# Mutating an antibody against an acyl carrier protein

The target is an acyl carrier protein from Nocardiaceae.

Target sequence: MTIDDELRAIVAKTTGLQASDLADEDHVHDHLGLSSLDLIAVYGYFEDKYEISISDSEADEVLTLLQLQQLIQSKAAAGSQC

Starting antibody Fv, numbered sequentially along each chain: VH: QVQLVESGPGLVQPSQSLSITCTVSGFSLTEYSIHWVRQSPGKGLEWLGVIAPNGRLQYNAAFISRLSITKDNSKSQVFFKMNSLQPNDTAVYYCDRKGGGEGYFDYWGQGTLVTVSA VL: DVLMTQSPLSLPVSLGDQASISCRSSQTQSERQAIRNLEWYLQKPGQSPKLLIYKASNRYYGVPDRFSGSGSGTDFTLKISRVEAEDLGVYYCFQKFEDPRTFGGGTKLEIK

Every structure and binding outcome here comes from computational prediction, not from measurement.

## Round 1: VH R56L

VH R56, in CDR-H2, hydrogen-bonds to the backbone of target E51 and A78 and rests against I52 and A76. Does R56L do anything to binding at all?

Prediction: Yes, it weakens it. The variant has no reliable docked position. Leucine is hydrophobic enough for packing, but its side chain cannot donate hydrogen bonds, which probably explains the loss. The starting design remains the template, the best design so far and the base for the next mutation.

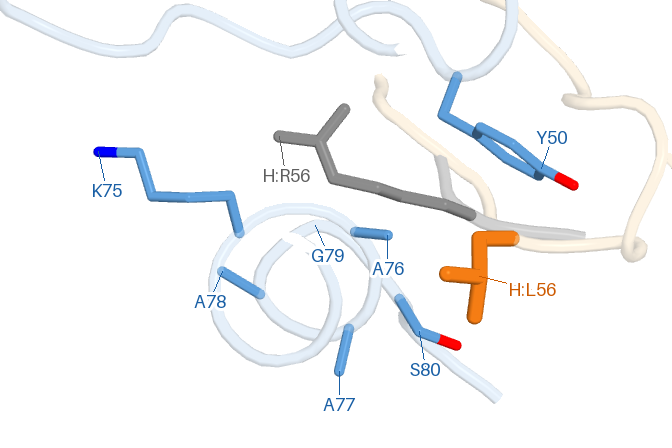
VH R56L, with the old side chain in gray, the new one in orange, and target residues including Y50, A76 and A78 in blue. These views use one predicted model apiece and draw its polar contacts as dashes; the text goes by what most predictions agree on, which may be fewer bonds.

## Round 2: VH R56K

VH R56K keeps the positive charge at the position that reaches the backbone of target E51 and A78. Is binding stronger or weaker?

Prediction: Weaker. No clear binding mode emerges, so charge alone seems insufficient. Lysine is shorter and lacks the broad guanidinium group that lets arginine bridge separate carbonyls.

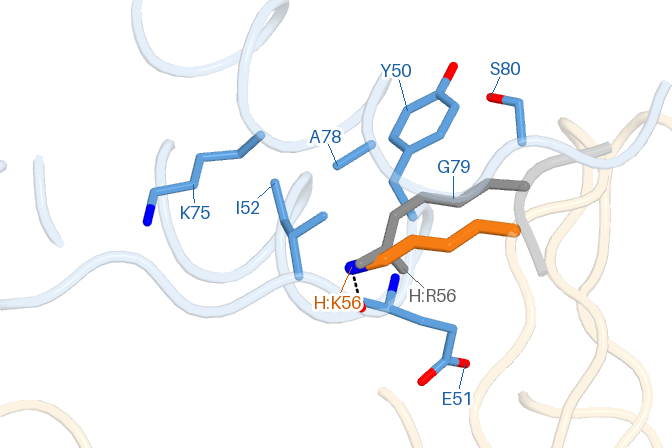
VH R56K beside target E51, I52 and A78.

## Round 3: VH G99D

VH G99, in CDR-H3, only grazes target D48. Is G99D a gain-of-affinity mutation?

Prediction: No, it reduces affinity. The modelled complex becomes uncertain. A new carboxylate may repel target D48, or the loop may need glycine's flexibility.

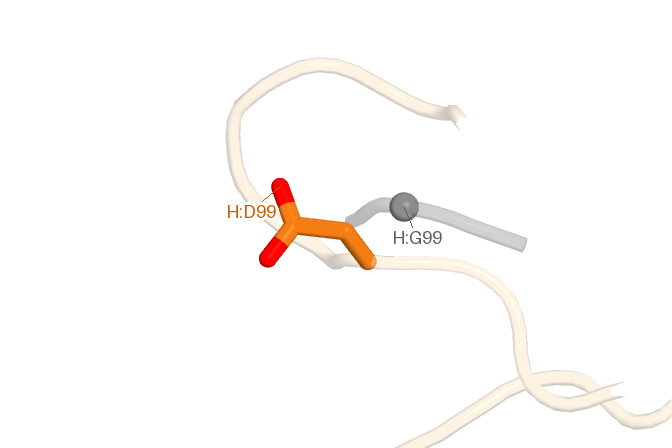
VH G99D, with no target residue close enough to draw.

## Round 4: VL F97H

VL F97, in CDR-L3, has no lasting contact with the target. Does F97H, which brings a smaller, more polar ring, affect binding at all?

Prediction: Yes, it strengthens it. Histidine makes no consistent contact either, so the contacts do not explain the gain. VL F97H joins the template.

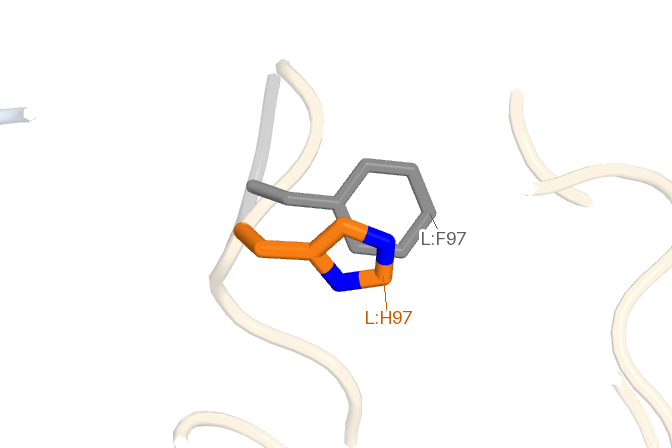
VL F97H, with no target residue within drawing range.

## Round 5: VH R56Y

In the new template, VH R56 hydrogen-bonds to the backbone of target E51 and K75, still lying against I52 and A76. Which word fits binding after R56Y: stronger or weaker?

Prediction: Much weaker. The antibody cannot be placed with confidence. Leucine, lysine and tyrosine all fall short, which suggests that this site needs arginine's combination of reach and multiple hydrogen-bond donors.

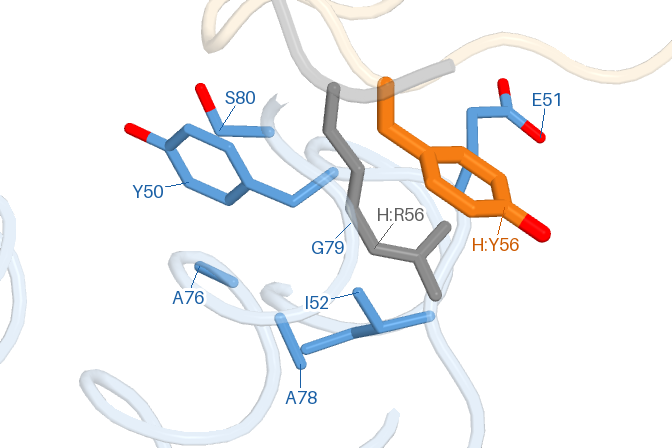
VH R56Y near target E51, I52 and A76.

## Round 6: VH G101Y

VH G101, in CDR-H3, brushes target Y45 and K49. Does a large aromatic side chain, through G101Y, gain affinity?

Prediction: No, affinity drops sharply. The variant finds no convincing fit. The ring may be too bulky for the space, or the loop may rely on a conformation that glycine adopts most easily.

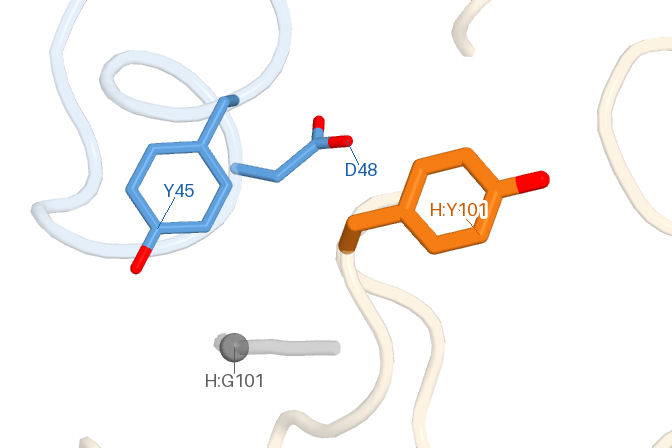
VH G101Y laid onto the template's pose, with target Y45 and D48.

## Round 7: VH Y104F

VH Y104, also in CDR-H3, makes marginal contact with target D48. Does removing its hydroxyl with Y104F do anything to binding?

Prediction: Not really, it's neutral. Phenylalanine has no persistent contact with the target, and the hydroxyl appears to contribute little. The template keeps tyrosine.

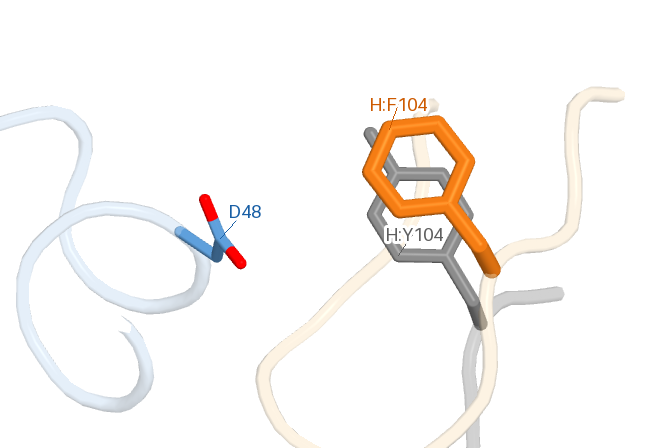
VH Y104F with target D48.

## Round 8: VH G101P

VH G101P puts a rigid proline in place of the glycine that skims target Y45 and K49. Does binding come out stronger or weaker?

Prediction: Weaker. Proline does settle against target Y45, but it also restricts the backbone and removes its NH. Together with the tyrosine result, this points to a position that needs to stay small or flexible.

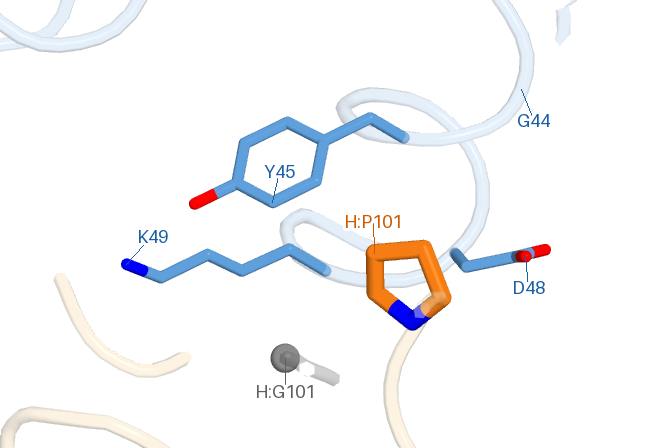
VH G101P, with the old binder laid onto the new pose, near target Y45, D48 and K49.

## Round 9: VH S33V

VH S33, in CDR-H1, sits against target E51 and hydrogen-bonds both to it and to the backbone of K49. Is S33V a gain-of-affinity mutation?

Prediction: No, it greatly reduces affinity. No dependable arrangement of the complex appears. Valine has no hydroxyl to make those bonds, and its branched, nonpolar side chain probably crowds the target's carboxylate.

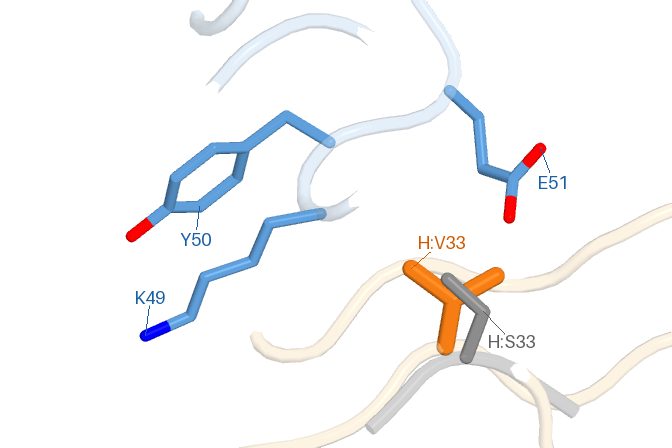
VH S33V laid onto the template's pose, with target K49, Y50 and E51.

## Round 10: VH G100I

VH G100, in CDR-H3, is only just in touch with target Y45, D48 and K49. Does G100I make any difference to binding?

Prediction: Yes, it strengthens it. Isoleucine packs against those same residues, plausibly filling space beside the tyrosine ring and the lysine's hydrocarbon stem. The VH G101 backbone gains a hydrogen bond to target D48, and VH Q58 gains one to the backbone of target E51, while VL K55 loses its salt bridge to target D48. The template now carries VH G100I and VL F97H.

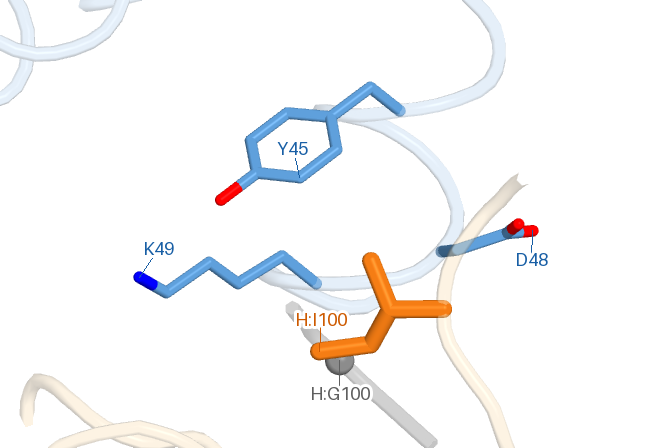
VH G100I with target Y45, D48 and K49.

## Round 11: VH Y59F

VH Y59, in CDR-H2, leans on target C82 in the starting design but has no stable contact in the current template. Is the Y59F variant's binding stronger or weaker?

Prediction: Neither; about equal. Phenylalanine likewise holds no steady contact, so the hydroxyl looks dispensable. VH L57 loses its packing against target S80 at little apparent cost. The template is unchanged.

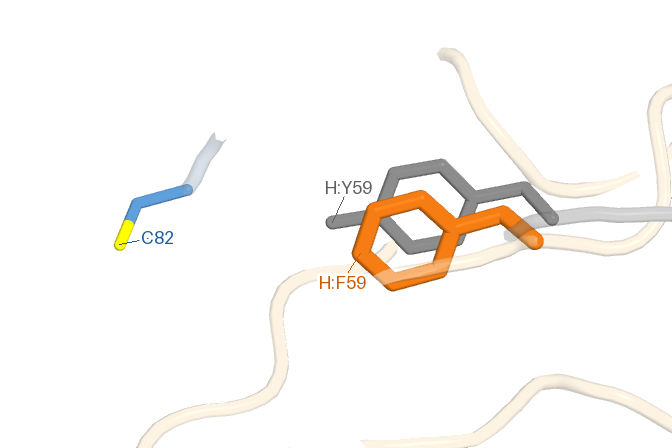
VH Y59F with target C82.

## Round 12: VL R32K

VL R32, in CDR-L1, forms salt bridges with target E47 and D56 and hydrogen-bonds to the backbone of I54. Does R32K raise affinity?

Prediction: No, it lowers it. Lysine lies against target D56 and keeps that salt bridge, but gives up E47 and I54. Packing also lapses between VH P53 and target Y50, and between VH L57 and target S80. As at VH 56, lysine seems unable to span the partners that arginine can.

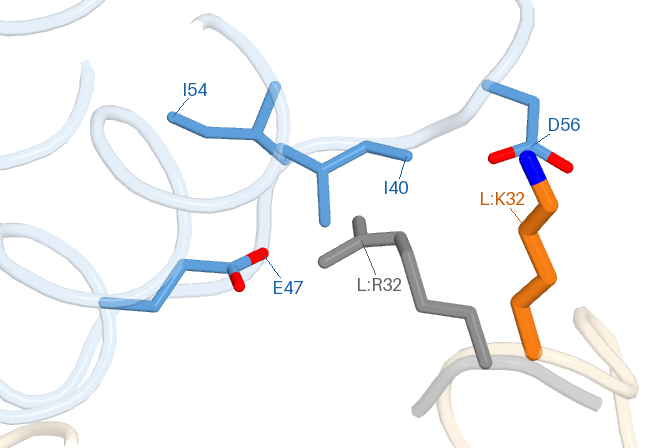
VL R32K among target I40, E47, I54 and D56.

## Round 13: VH E31G

VH E31, in CDR-H1, has only a glancing contact with target K49. Does E31G change binding at all?

Prediction: Yes, it weakens it greatly. Glycine still grazes target K49, but VH I100 comes away from target Y45, and the VH G101 backbone loses its bond to target D48. The effect may be indirect: glutamate could help hold the loops in shape, or attract the lysine from a distance.

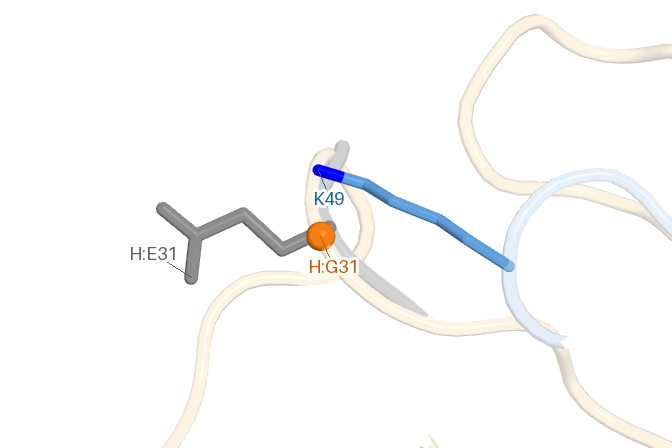
VH E31G with target K49.

## Round 14: VH N54D

VH N54, in CDR-H2, rests on target Y50 and hydrogen-bonds to the backbone of A76. N54D keeps the shape and adds a negative charge. Stronger binding, or weaker?

Prediction: Far weaker. The binding position is no longer well defined. Asparagine's amide can donate a hydrogen bond to a backbone carbonyl, whereas aspartate's carboxylate cannot, and this likely accounts for the drop.

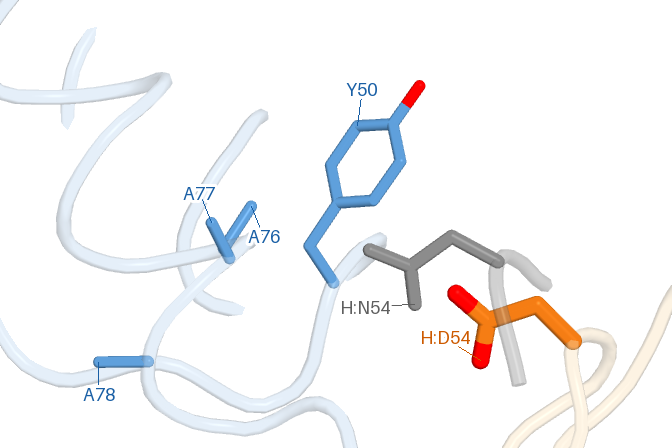
VH N54D near target Y50, A76 and A78.

## Round 15: VH P53F

VH P53, in CDR-H2, nestles against target K49 and Y50. Is P53F a gain-of-affinity mutation?

Prediction: No, affinity falls steeply. Phenylalanine contacts the same residues, but VH A52 and N54 lose their packing against target Y50, and VH S33 loses its bond to the backbone of target K49. A new hydrogen bond from VL S30 to target D56 and a salt bridge from VL K96 to target D48 do not compensate. The large ring probably pries its neighbours off the surface.

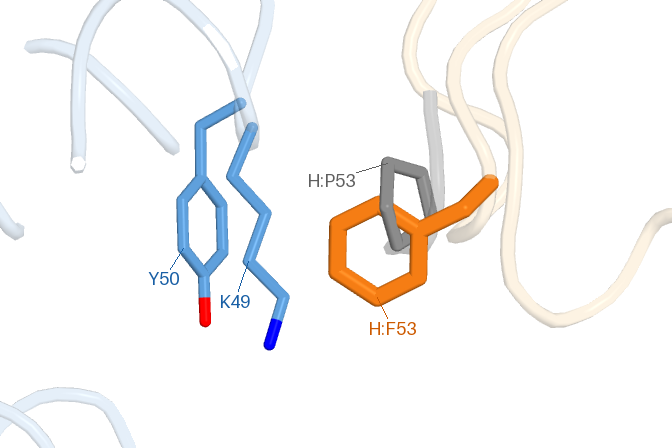
VH P53F with target K49 and Y50.

## Round 16: VH P53Y

VH P53Y swaps the same proline, packed against target K49 and Y50, for an aromatic ring bearing a hydroxyl. Does that do anything to binding?

Prediction: Yes, it weakens it severely. This time there is no trustworthy docked structure. Both aromatic results suggest that the site needs proline's compactness, its hold on the loop's shape, or both.

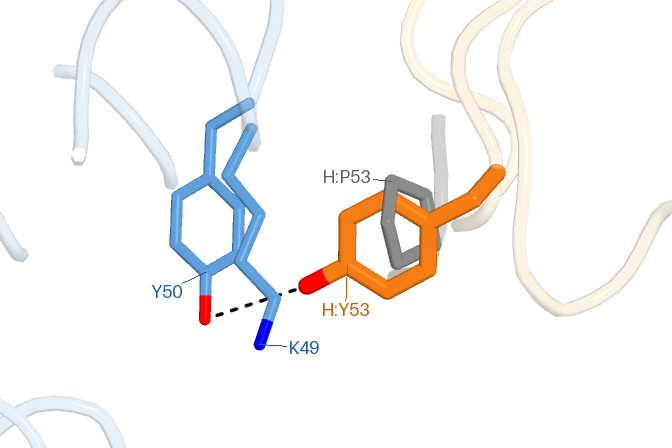
VH P53Y beside target K49 and Y50.

## Round 17: VL K96N

VL K96, in CDR-L3, lies at the edge of contact with target D48. Which describes binding with K96N: stronger or weaker?

Prediction: Much weaker. The antibody's placement becomes uncertain. Slight as the contact is, a positive charge near target D48 may matter, and asparagine is both shorter and neutral.

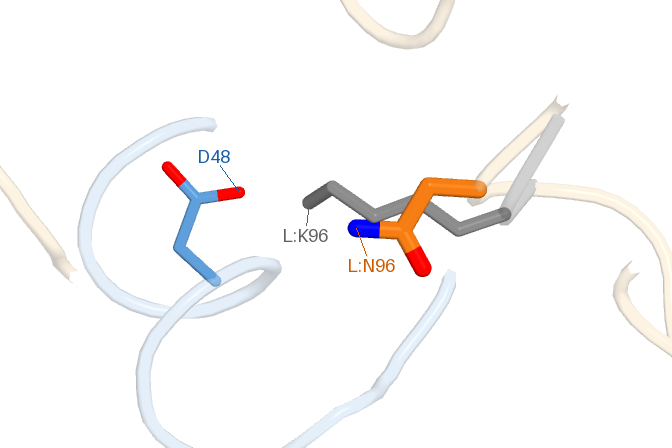
VL K96N with target D48.

## Round 18: VL P100T

VL P100, in CDR-L3, makes no regular contact with the target. Does P100T bring a gain in affinity?

Prediction: Yes, affinity improves. Threonine has no sustained contact either, but nearby VL E98 now packs against target S53. Meanwhile, VH Q58 loses its bond to the backbone of target E51, and VL R32 loses its salt bridge to target D56. Removing proline may let the loop settle differently, though the contacts alone do not establish why this helps. VL P100T joins the template.

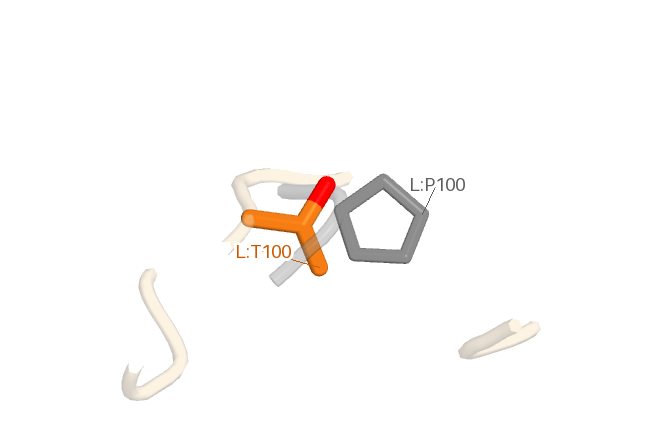
VL P100T, with no target residue near enough to show.

## What this target wants from a binder

The best design combines VH G100I with VL F97H/P100T. It is predicted to bind far better than the starting antibody, and its interface is modelled with confidence.

Final sequence: VH: QVQLVESGPGLVQPSQSLSITCTVSGFSLTEYSIHWVRQSPGKGLEWLGVIAPNGRLQYNAAFISRLSITKDNSKSQVFFKMNSLQPNDTAVYYCDRKGIGEGYFDYWGQGTLVTVSA VL: DVLMTQSPLSLPVSLGDQASISCRSSQTQSERQAIRNLEWYLQKPGQSPKLLIYKASNRYYGVPDRFSGSGSGTDFTLKISRVEAEDLGVYYCFQKHEDTRTFGGGTKLEIK

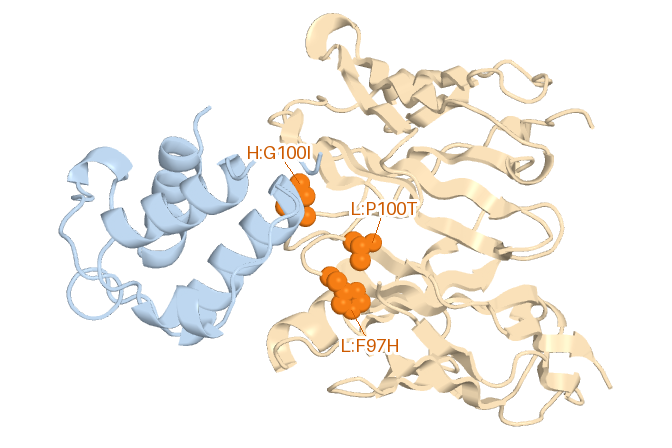
The whole final complex, with the target in pale blue, the binder in pale orange, and the side chains changed by VH G100I and VL F97H/P100T as orange spheres.

The predictions favor positive charges and hydrogen-bond donors facing the target's acidic residues. Target E51 is held by VH S33, VH H35 and VL R101, with VH V50 packed alongside. In the final complex, target E47 pairs with VL R32 and Q33, and target D48 with VL R36 and K96. Exposed target backbone calls for donors too, particularly arginine at VH 56 and VL 32, asparagine at VH 54 and a small hydroxyl side chain at VH 33.

Added bulk is favored only selectively. Isoleucine at VH 100 suits the patch formed by target Y45, D48 and K49, yet the flanking VH 99 and 101 do best as glycine among the residues tried. Against target K49 and Y50, the models prefer a compact proline at VH 53. They also prefer histidine at VL 97 and threonine at VL 100, though neither has a steady target contact.

The changes to avoid, by these predictions, are lysine in place of the bridging arginines, aspartate at VH 54 or 99, valine at VH 33, and aromatic rings at VH 53, 56 or 101. Light contact is also no guarantee that a residue can be spared: the hydroxyls of VH Y59 and Y104 appear optional, but VH E31G and VL K96N each carry a large predicted cost.